A nanobody against a Sphaerisporangium anti-anti-sigma factor

The starting design is a nanobody that lies across a largely helical face of its target, an anti-anti-sigma regulatory factor from Sphaerisporangium.

Target sequence: MTSMVVSSRFVVIGLRGHLGPSTYSALKERLAWALALMLPPRIIVDVSELASARTEGVTVLRNGTDHARAAGGLLLVCGNAAVLGSAEEGGPLDVRSTMGEAIREIALHGGDQGSGQPSG

Starting nanobody: QVQLVESGGGLVQAGGSLRLSCGASGTIDPGNVMGWYRQASGKQRELVASIPRYGEKYYADSVKGRFTISRDNAKNTVYLQMNSLKPEDTAVYYCKAIQPSGGDFLPYWGQGTQVTVSS

Co-folded model of the target and the binder:
């Protein structure tokens, strides 16, 4: 698991290997940090190198997505989302096919909440 | 219940220094203290500096080179060293934690400590 802050505009969290019991605590801690870093939160979770994910791990991502949205921000998942789709019982994630698409979406939200609703 | 306590604020002349401390108590893991924010009168709260458990520290552009965030694991305390203070640094400074609990992310804010920089 890697992370990178891009010029105070957003945070990228990269996931690799298997999202399971041995990695849940690290994922939760990294997401909590990313959710606090910016007001509102702007996060991309890249799963392009993720080989598998168990339901509890997908639930953590969904709860992070919900928290970011409730705070007026975004958490977007990008890459090979098929690895996550087998655990869709946790509800919807905000998925984009590529990192480039996710970055464009974040840029549109970074300085402007085009939905007509301010944060929170 | 009081979870985060800031200290070290006060009145200082421009060019001076202060060190803020953030202590966590109760059920808050001190490692989940994420960083420092500030709110000047009439303005929105903004991020000043962040210190992740994993990864690189982050600083707002307005404080880079002047402020240093650090963590002392032995004292379970997060510090903000503020040097070369300017009148525009005047604000209430808050620390924040987000603590994972089960499947949720629980935010905590401290009460704030006033920093006033006189010209």
């Amino acid at each position: 698991m890697t992370s990178m802050v891009v010029s105070s505009r957003f945070v990228v969290i990269g996931l690799r290997g298997h999202l399971g019991p041995s990695t849940y605590s690290a994922l939760k801690e990294r997401l909590a940090w990313a959710l606090a870093l910016m007001l509102p939160p702007r996060i991309i979770v890249d799963v392009s190198e993720l080989a598998s994910a168990r339901t509890e791990g997908v639930t953590v991502l969904r709860n992070g997505t919900d928290h970011a949205r409730a705070a007026g921000g975004l958490l977007l998942v990008c890459g090979n989302a098929a690895v996550l789709g087998s655990a869709e019982e946790g509800g919807p994630l905000d998925v984009r096919s590529t990192m480039g698409e996710a970055i464009r979406e974040i840029a549109l939200h970074g300085g402007d909440q085009g939905s007509g609703q301010p944060s929170g | 219940q009081v979870q985060l306590v800031e200290s070290g604020g006060g009145l200082v002349q421009a060019g001076g220094s202060l060190r803020l401390s953030c202590g966590a108590s109760g059920t808050i893991d001190p490692g989940n203290v994420m960083g420092w924010y500030r709110q000047a009168s009439g303005k929105q709260r903004e991020l000043v500096a962040s210190i992740p458990r994993y990864g690189e520290k982050y600083y707002a552009d307005s404080v880079k080179g002047r402020f240093t965030i650090s963590r002392d694991n032995a004292k379970n305390t997060v510090y903000l060293q503020m040097n070369s203070l300017k009148p525009e640094d005047t604000a209430v400074y808050y620390c924040k934690a987000i603590q994972p609990s089960g499947g949720d992310f629980l935010p905590y804010w401290g009460q704030g400590t006033q920093v006033t920089v006189s010209s």

Residues are numbered sequentially along each chain, without an antibody numbering scheme. All structures and binding changes here are computed predictions, and none is confirmed by measurement.

The binder's CDR1 and CDR2 gather around the target's Trp33, while its framework touches the target's Leu37 and Leu39. From CDR3, Phe105 settles between two helical stretches of the target, one running from Lys28 to Leu35 and the other from Asn63 to His67. Each candidate carries swaps in the binder and is compared with the baseline, the best design so far.

For Tyr54Ser/Tyr58Phe/Ile98Val, the predicted verdict is weaker binding. In the baseline's CDR2, the backbone of Tyr54 hydrogen-bonds to the target's Arg30, and Tyr58 bonds to its Ser8. Ile98 in CDR3 rests on the target's Ala32, Leu35 and Ala36. Removing a hydroxyl at 58 and a carbon at 98 could loosen the fit, but the candidate cannot be placed reliably.

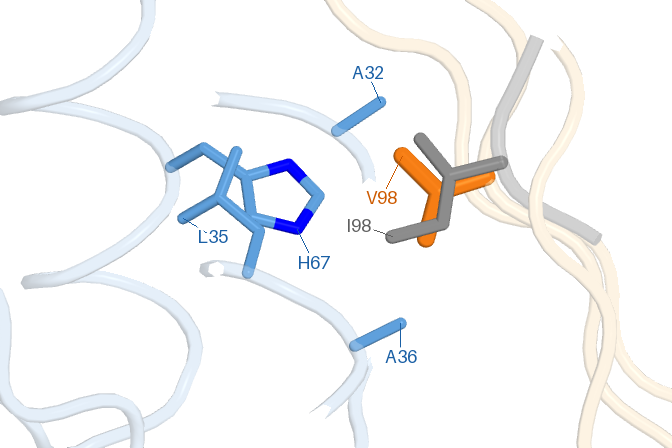
Ile98Val beside the target's Ala32, Leu35 and Ala36, with the old side chain gray, the new one orange and target residues blue. The close-ups each come from a single predicted structure, whose polar contacts are dashed; the text follows the consensus of the predictions, so the two can differ.

Ser50Thr/Lys96Tyr leaves predicted affinity about as it is. Ser50 in CDR2 hydrogen-bonds to the target's Trp33, and Lys96 in CDR3 lies against its Ala36. Threonine retains a hydroxyl and tyrosine offers a packing surface, which may make them tolerable, though their placement is uncertain. The baseline stays.

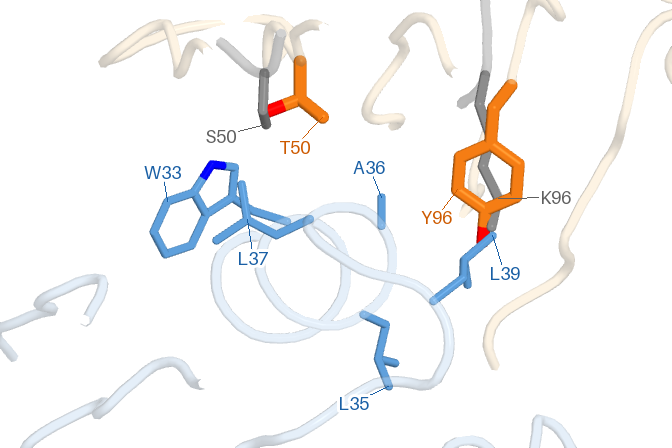
Lys96Tyr and Ser50Thr with the target's Trp33, Ala36 and Leu37.

Gly102Val/Asp104Phe is expected to weaken the complex. In CDR3, Gly102 makes a backbone hydrogen bond to the target's Lys28, while Asp104 only grazes its Asn63. Valine allows fewer backbone shapes than glycine and might strain the loop, but no dependable model shows whether either swap disturbs it.

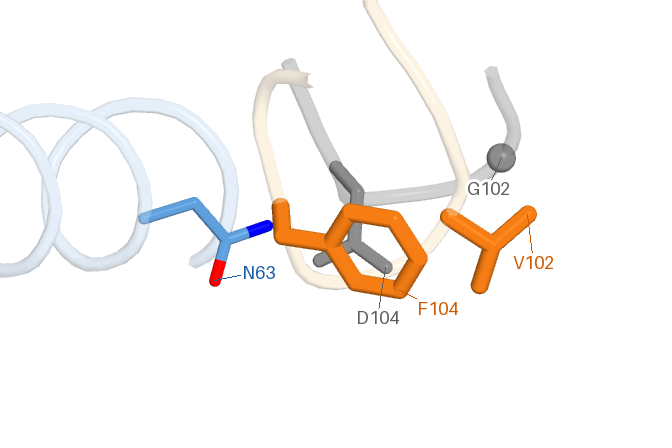
Asp104Phe and Gly102Val near the target's Asn63.

With Tyr54Trp/Gly55Val, computed binding worsens. Both positions lie in CDR2 by the target's Arg30, which Tyr54 bonds through its backbone and Gly55 just brushes. Added bulk and lost flexibility may suit this turn poorly, although the resulting pose is unresolved.

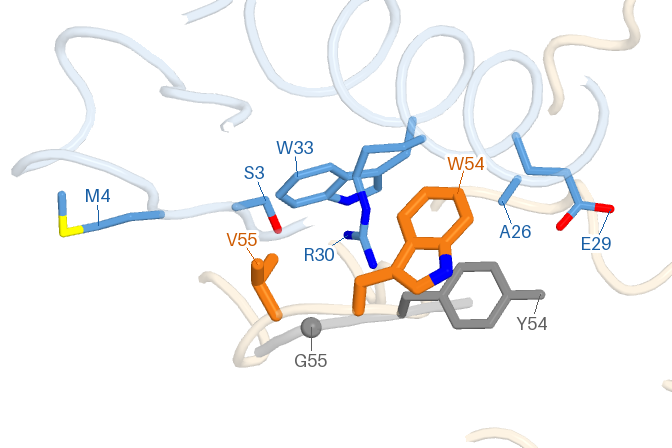
Tyr54Trp and Gly55Val, laid onto the earlier pose, near the target's Glu29, Arg30 and Trp33.

Arg53Gly/Tyr58Met/Pro100Leu lowers predicted affinity. Arg53 in CDR2 forms a salt bridge with the target's Glu29, which glycine cannot replace. The candidate also gives up the Tyr58 ring, which lies on the target's Val5 and Leu37, and the rigid CDR3 proline against its Lys28 and Ala32. Any of these could contribute, and the new contacts are unknown.

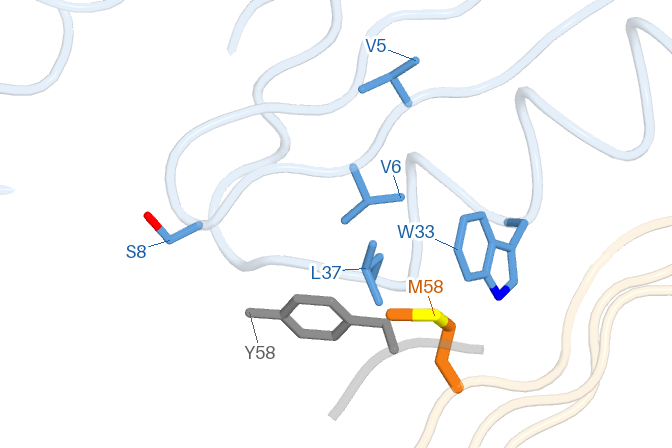
Tyr58Met among the target's Val5, Ser8, Trp33 and Leu37.

Tyr58Glu/Asp104Ile/Phe105Leu is expected to loosen the complex. Phe105 spans the target's Leu31, Leu35, Gly64 and their neighbors, and leucine may fill that space less well. Glutamate at 58 also brings charge to a partly nonpolar patch, while isoleucine removes it at 104. No trustworthy pose emerges to separate these effects.

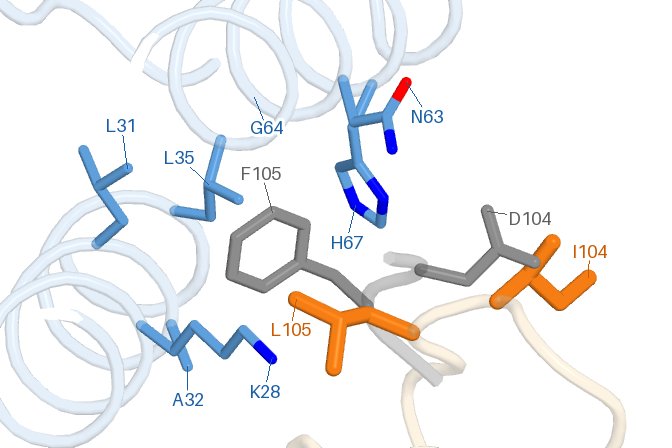
Phe105Leu and Asp104Ile, laid onto the earlier pose, with the target's Leu31, Leu35, Asn63 and His67.

The computed verdict on Lys57Thr is poorer binding. This CDR2 lysine has no persistent contact with the target, and the candidate's position is uncertain, so the contacts do not explain the loss.

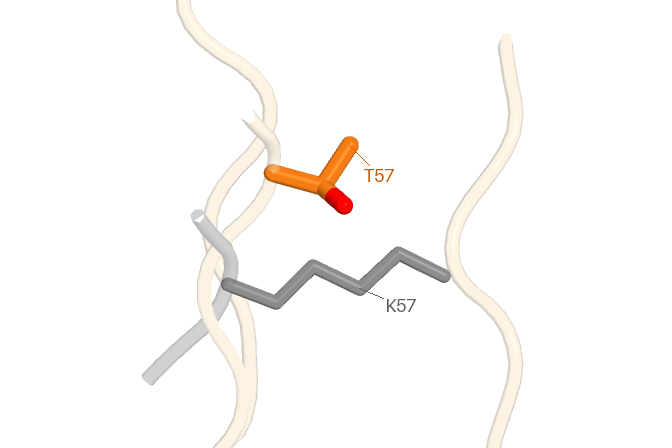
Lys57Thr, with no target residue close enough to be drawn.

Asn32Thr/Tyr54Leu/Lys96Gln reduces modelled affinity. Asn32 in CDR1 skims the target's Glu29, Tyr54 bonds to its Arg30, and Lys96 leans on its Ala36. In principle, leucine could keep the backbone bond at 54. Without a reliable placement, the cause remains open.

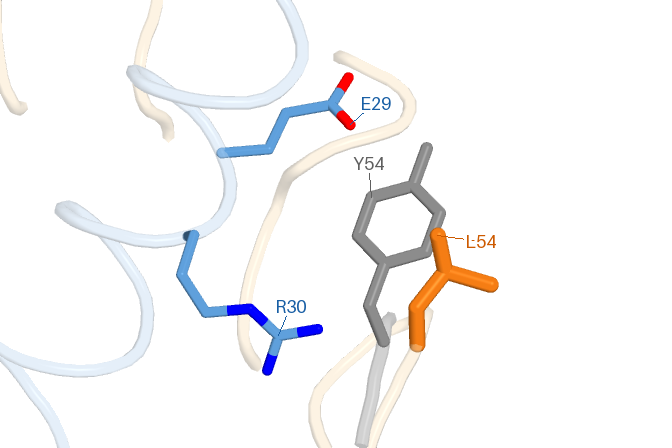
Tyr54Leu, laid onto the earlier pose, beside the target's Glu29 and Arg30.

Met34Gln/Ser50Asp/Pro52Ser is predicted to weaken the association. All three original residues meet the target's Trp33: Met34 from CDR1 and Pro52 from CDR2 by packing, and Ser50 by a hydrogen bond. Surrounding an indole ring with more polar groups may be costly, but the model is too uncertain to show this.

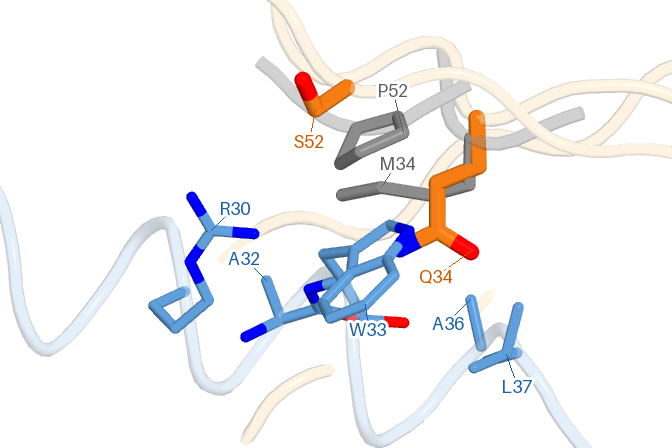
Met34Gln and Pro52Ser, laid onto the earlier pose, around the target's Ala32, Trp33 and Ala36.

For Tyr58Trp, predicted binding declines. Tyrosine lies on the target's Val5 and Leu37 and offers its hydroxyl to Ser8. Tryptophan is larger and lacks that hydroxyl, so it may fit this spot less well, though its own contacts cannot be established.

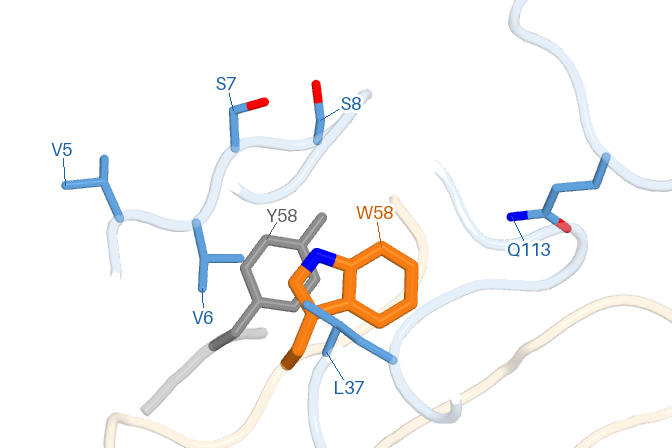
Tyr58Trp near the target's Val5, Ser8 and Leu37.

Ser50Trp/Pro52Asn/Gly103Leu greatly improves predicted affinity and becomes the baseline. Where serine bonded to the target's Trp33, Trp50 packs against both Trp33 and Ala36 and hydrogen-bonds to the Ala36 backbone. Asn52 stays against Trp33, as proline did. In CDR3, Leu103 keeps glycine's backbone bond to the target's Asn63 and adds a side chain that reaches its Tyr24, Glu56, Thr59 and Val60.

The pose also shifts. The binder's Met34 leaves the interface, its Val33 moves onto the target's Ala32 and Trp33, and its own Glu56 forms a salt bridge with the target's Arg30. Burying more nonpolar surface at two separate sites plausibly explains the gain, but no single swap can be credited.

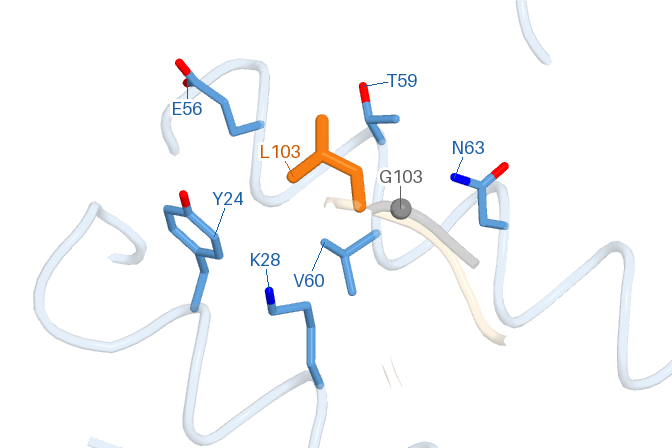
Gly103Leu with the target's Tyr24, Glu56, Thr59, Val60 and Asn63.

Ile98Pro/Leu103Asn is expected to weaken the complex greatly. Ile98 covers the target's Ala32, Leu35 and Ala36, and Leu103 covers the patch around its Val60. Proline constrains the backbone and removes an amide hydrogen, while asparagine is polar despite being near leucine in size. The pose becomes unreliable, consistent with at least one of these hydrophobic contacts being important.

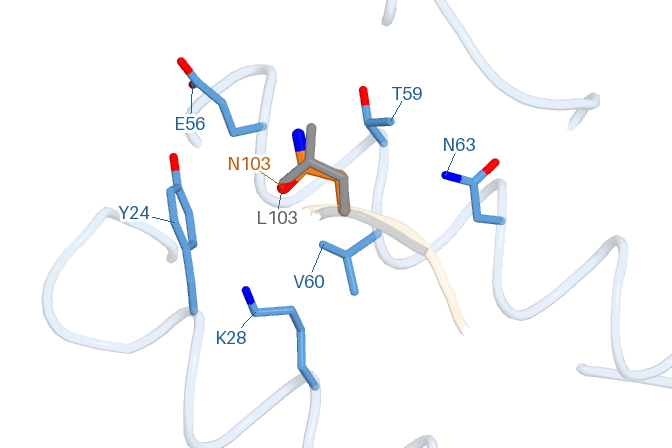
Leu103Asn facing the target's Tyr24, Thr59 and Val60.

With Tyr54Met/Tyr58Arg, computed binding holds roughly steady, and the baseline stays. In the shifted pose, Tyr54 packs against and hydrogen-bonds to the target's Glu29, whereas methionine makes no lasting contact. Tyr58 now lies on the target's Trp33 and Leu37, and arginine retains only Leu37. Neither tyrosine appears essential in this arrangement.

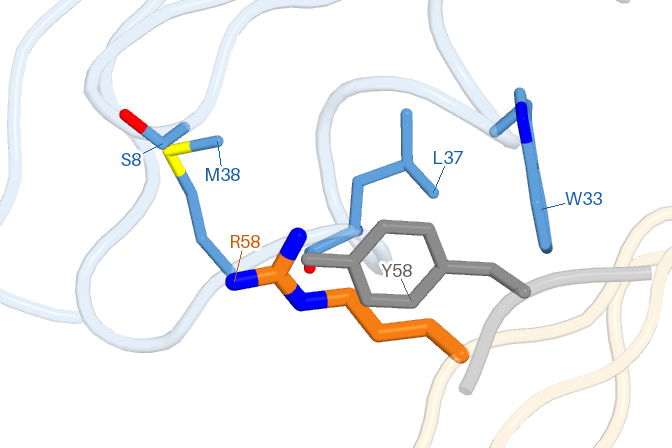
Tyr58Arg near the target's Trp33 and Leu37.

Tyr58Lys/Leu106Tyr raises predicted affinity, and both swaps are carried forward. Lys58 preserves the packing on the target's Trp33 and Leu37, presumably through the hydrocarbon part of its side chain. Position 106 in CDR3 has no stable target contact before or after, and the binder's Trp50 loses its bond to the target's Ala36 backbone. These contacts do not account for the gain.

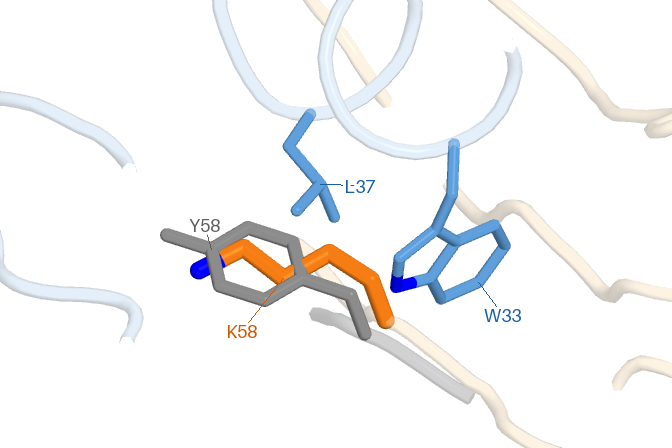
Tyr58Lys beside the target's Trp33 and Leu37.

Pro107His is expected to strengthen the complex and joins the baseline. Proline at this CDR3 position makes only glancing contact with the target's His67, while histidine hydrogen-bonds to it. An imidazole can donate or accept such a bond, and since this swap comes alone, the added polar contact is a likely explanation.

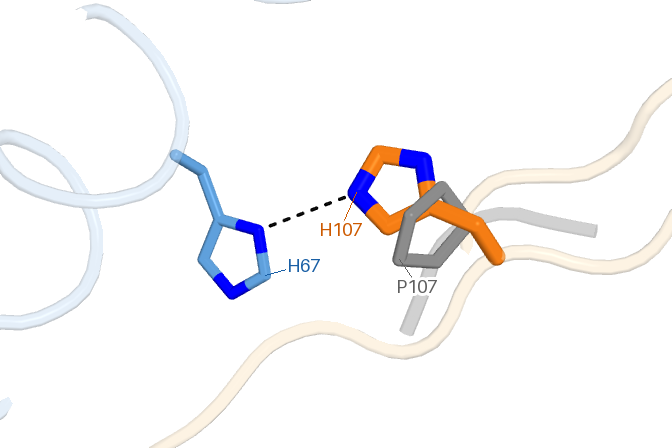
Pro107His beside the target's His67.

For Pro100Ala, the predicted verdict is little change, so proline stays. It touches the target's Lys28 and Ala32, whereas alanine keeps only Lys28. The proline ring and its contact with Ala32 therefore seem to contribute little.

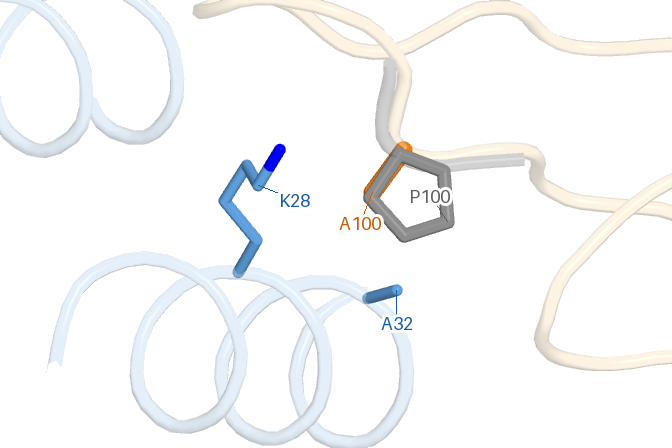
Pro100Ala with the target's Lys28 and Ala32.

Tyr54Asp leaves modelled affinity about the same and is not kept. Tyrosine's hydrogen bond to the target's Glu29 gives way to a close approach of two negative charges. A penalty might be anticipated, and the contacts do not explain its absence, though solvent may screen the repulsion.

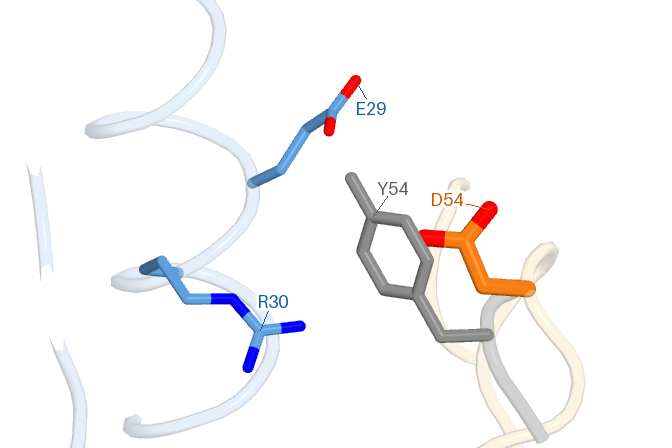
Tyr54Asp near the target's Glu29 and Arg30.

The best design overall carries Ser50Trp/Pro52Asn/Tyr58Lys/Gly103Leu/Leu106Tyr/Pro107His. It is predicted to bind far better than the start, with a confidently modelled interface.

Final nanobody: QVQLVESGGGLVQAGGSLRLSCGASGTIDPGNVMGWYRQASGKQRELVAWINRYGEKKYADSVKGRFTISRDNAKNTVYLQMNSLKPEDTAVYYCKAIQPSGLDFYHYWGQGTQVTVSS

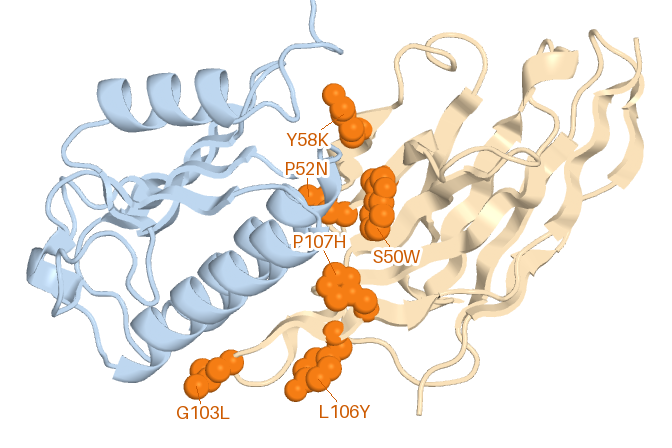
The whole final complex, with the target pale blue, the binder pale orange and side chains that differ from the start as orange spheres.

The predictions favor a binder that covers two neighboring surfaces of this target. On the helix bearing the target's Ala32, Trp33 and Ala36, the favored arrangement has a large aromatic at binder position 50, aliphatic side chains at 33 and 98, and a long side chain such as lysine at 58 reaching the target's Leu37. On the other surface, it has leucine at 103 against the target's Thr59 and Val60, with the ring of Phe105 filling the space between the helices. Support for these choices comes from modelled contacts and combined swaps.

Polar partners complete the predicted fit. The binder's Arg53 and Glu56 pair with the target's Glu29 and Arg30, respectively, and the CDR3 backbone bonds to the target's Lys28, Asn63 and His67. Histidine at 107, bonding to that same His67, is the one predicted gain traced to a single swap. Positions 54 and 100 tolerate the replacements tried in the shifted pose. The predictions argue most strongly against putting proline at 98 together with a polar residue at 103. From the starting pose, they also disfavor tryptophan at 58 and threonine at 57, and they suggest caution with combinations that remove Arg53, shrink Phe105 or replace the glycines at 55 and 102.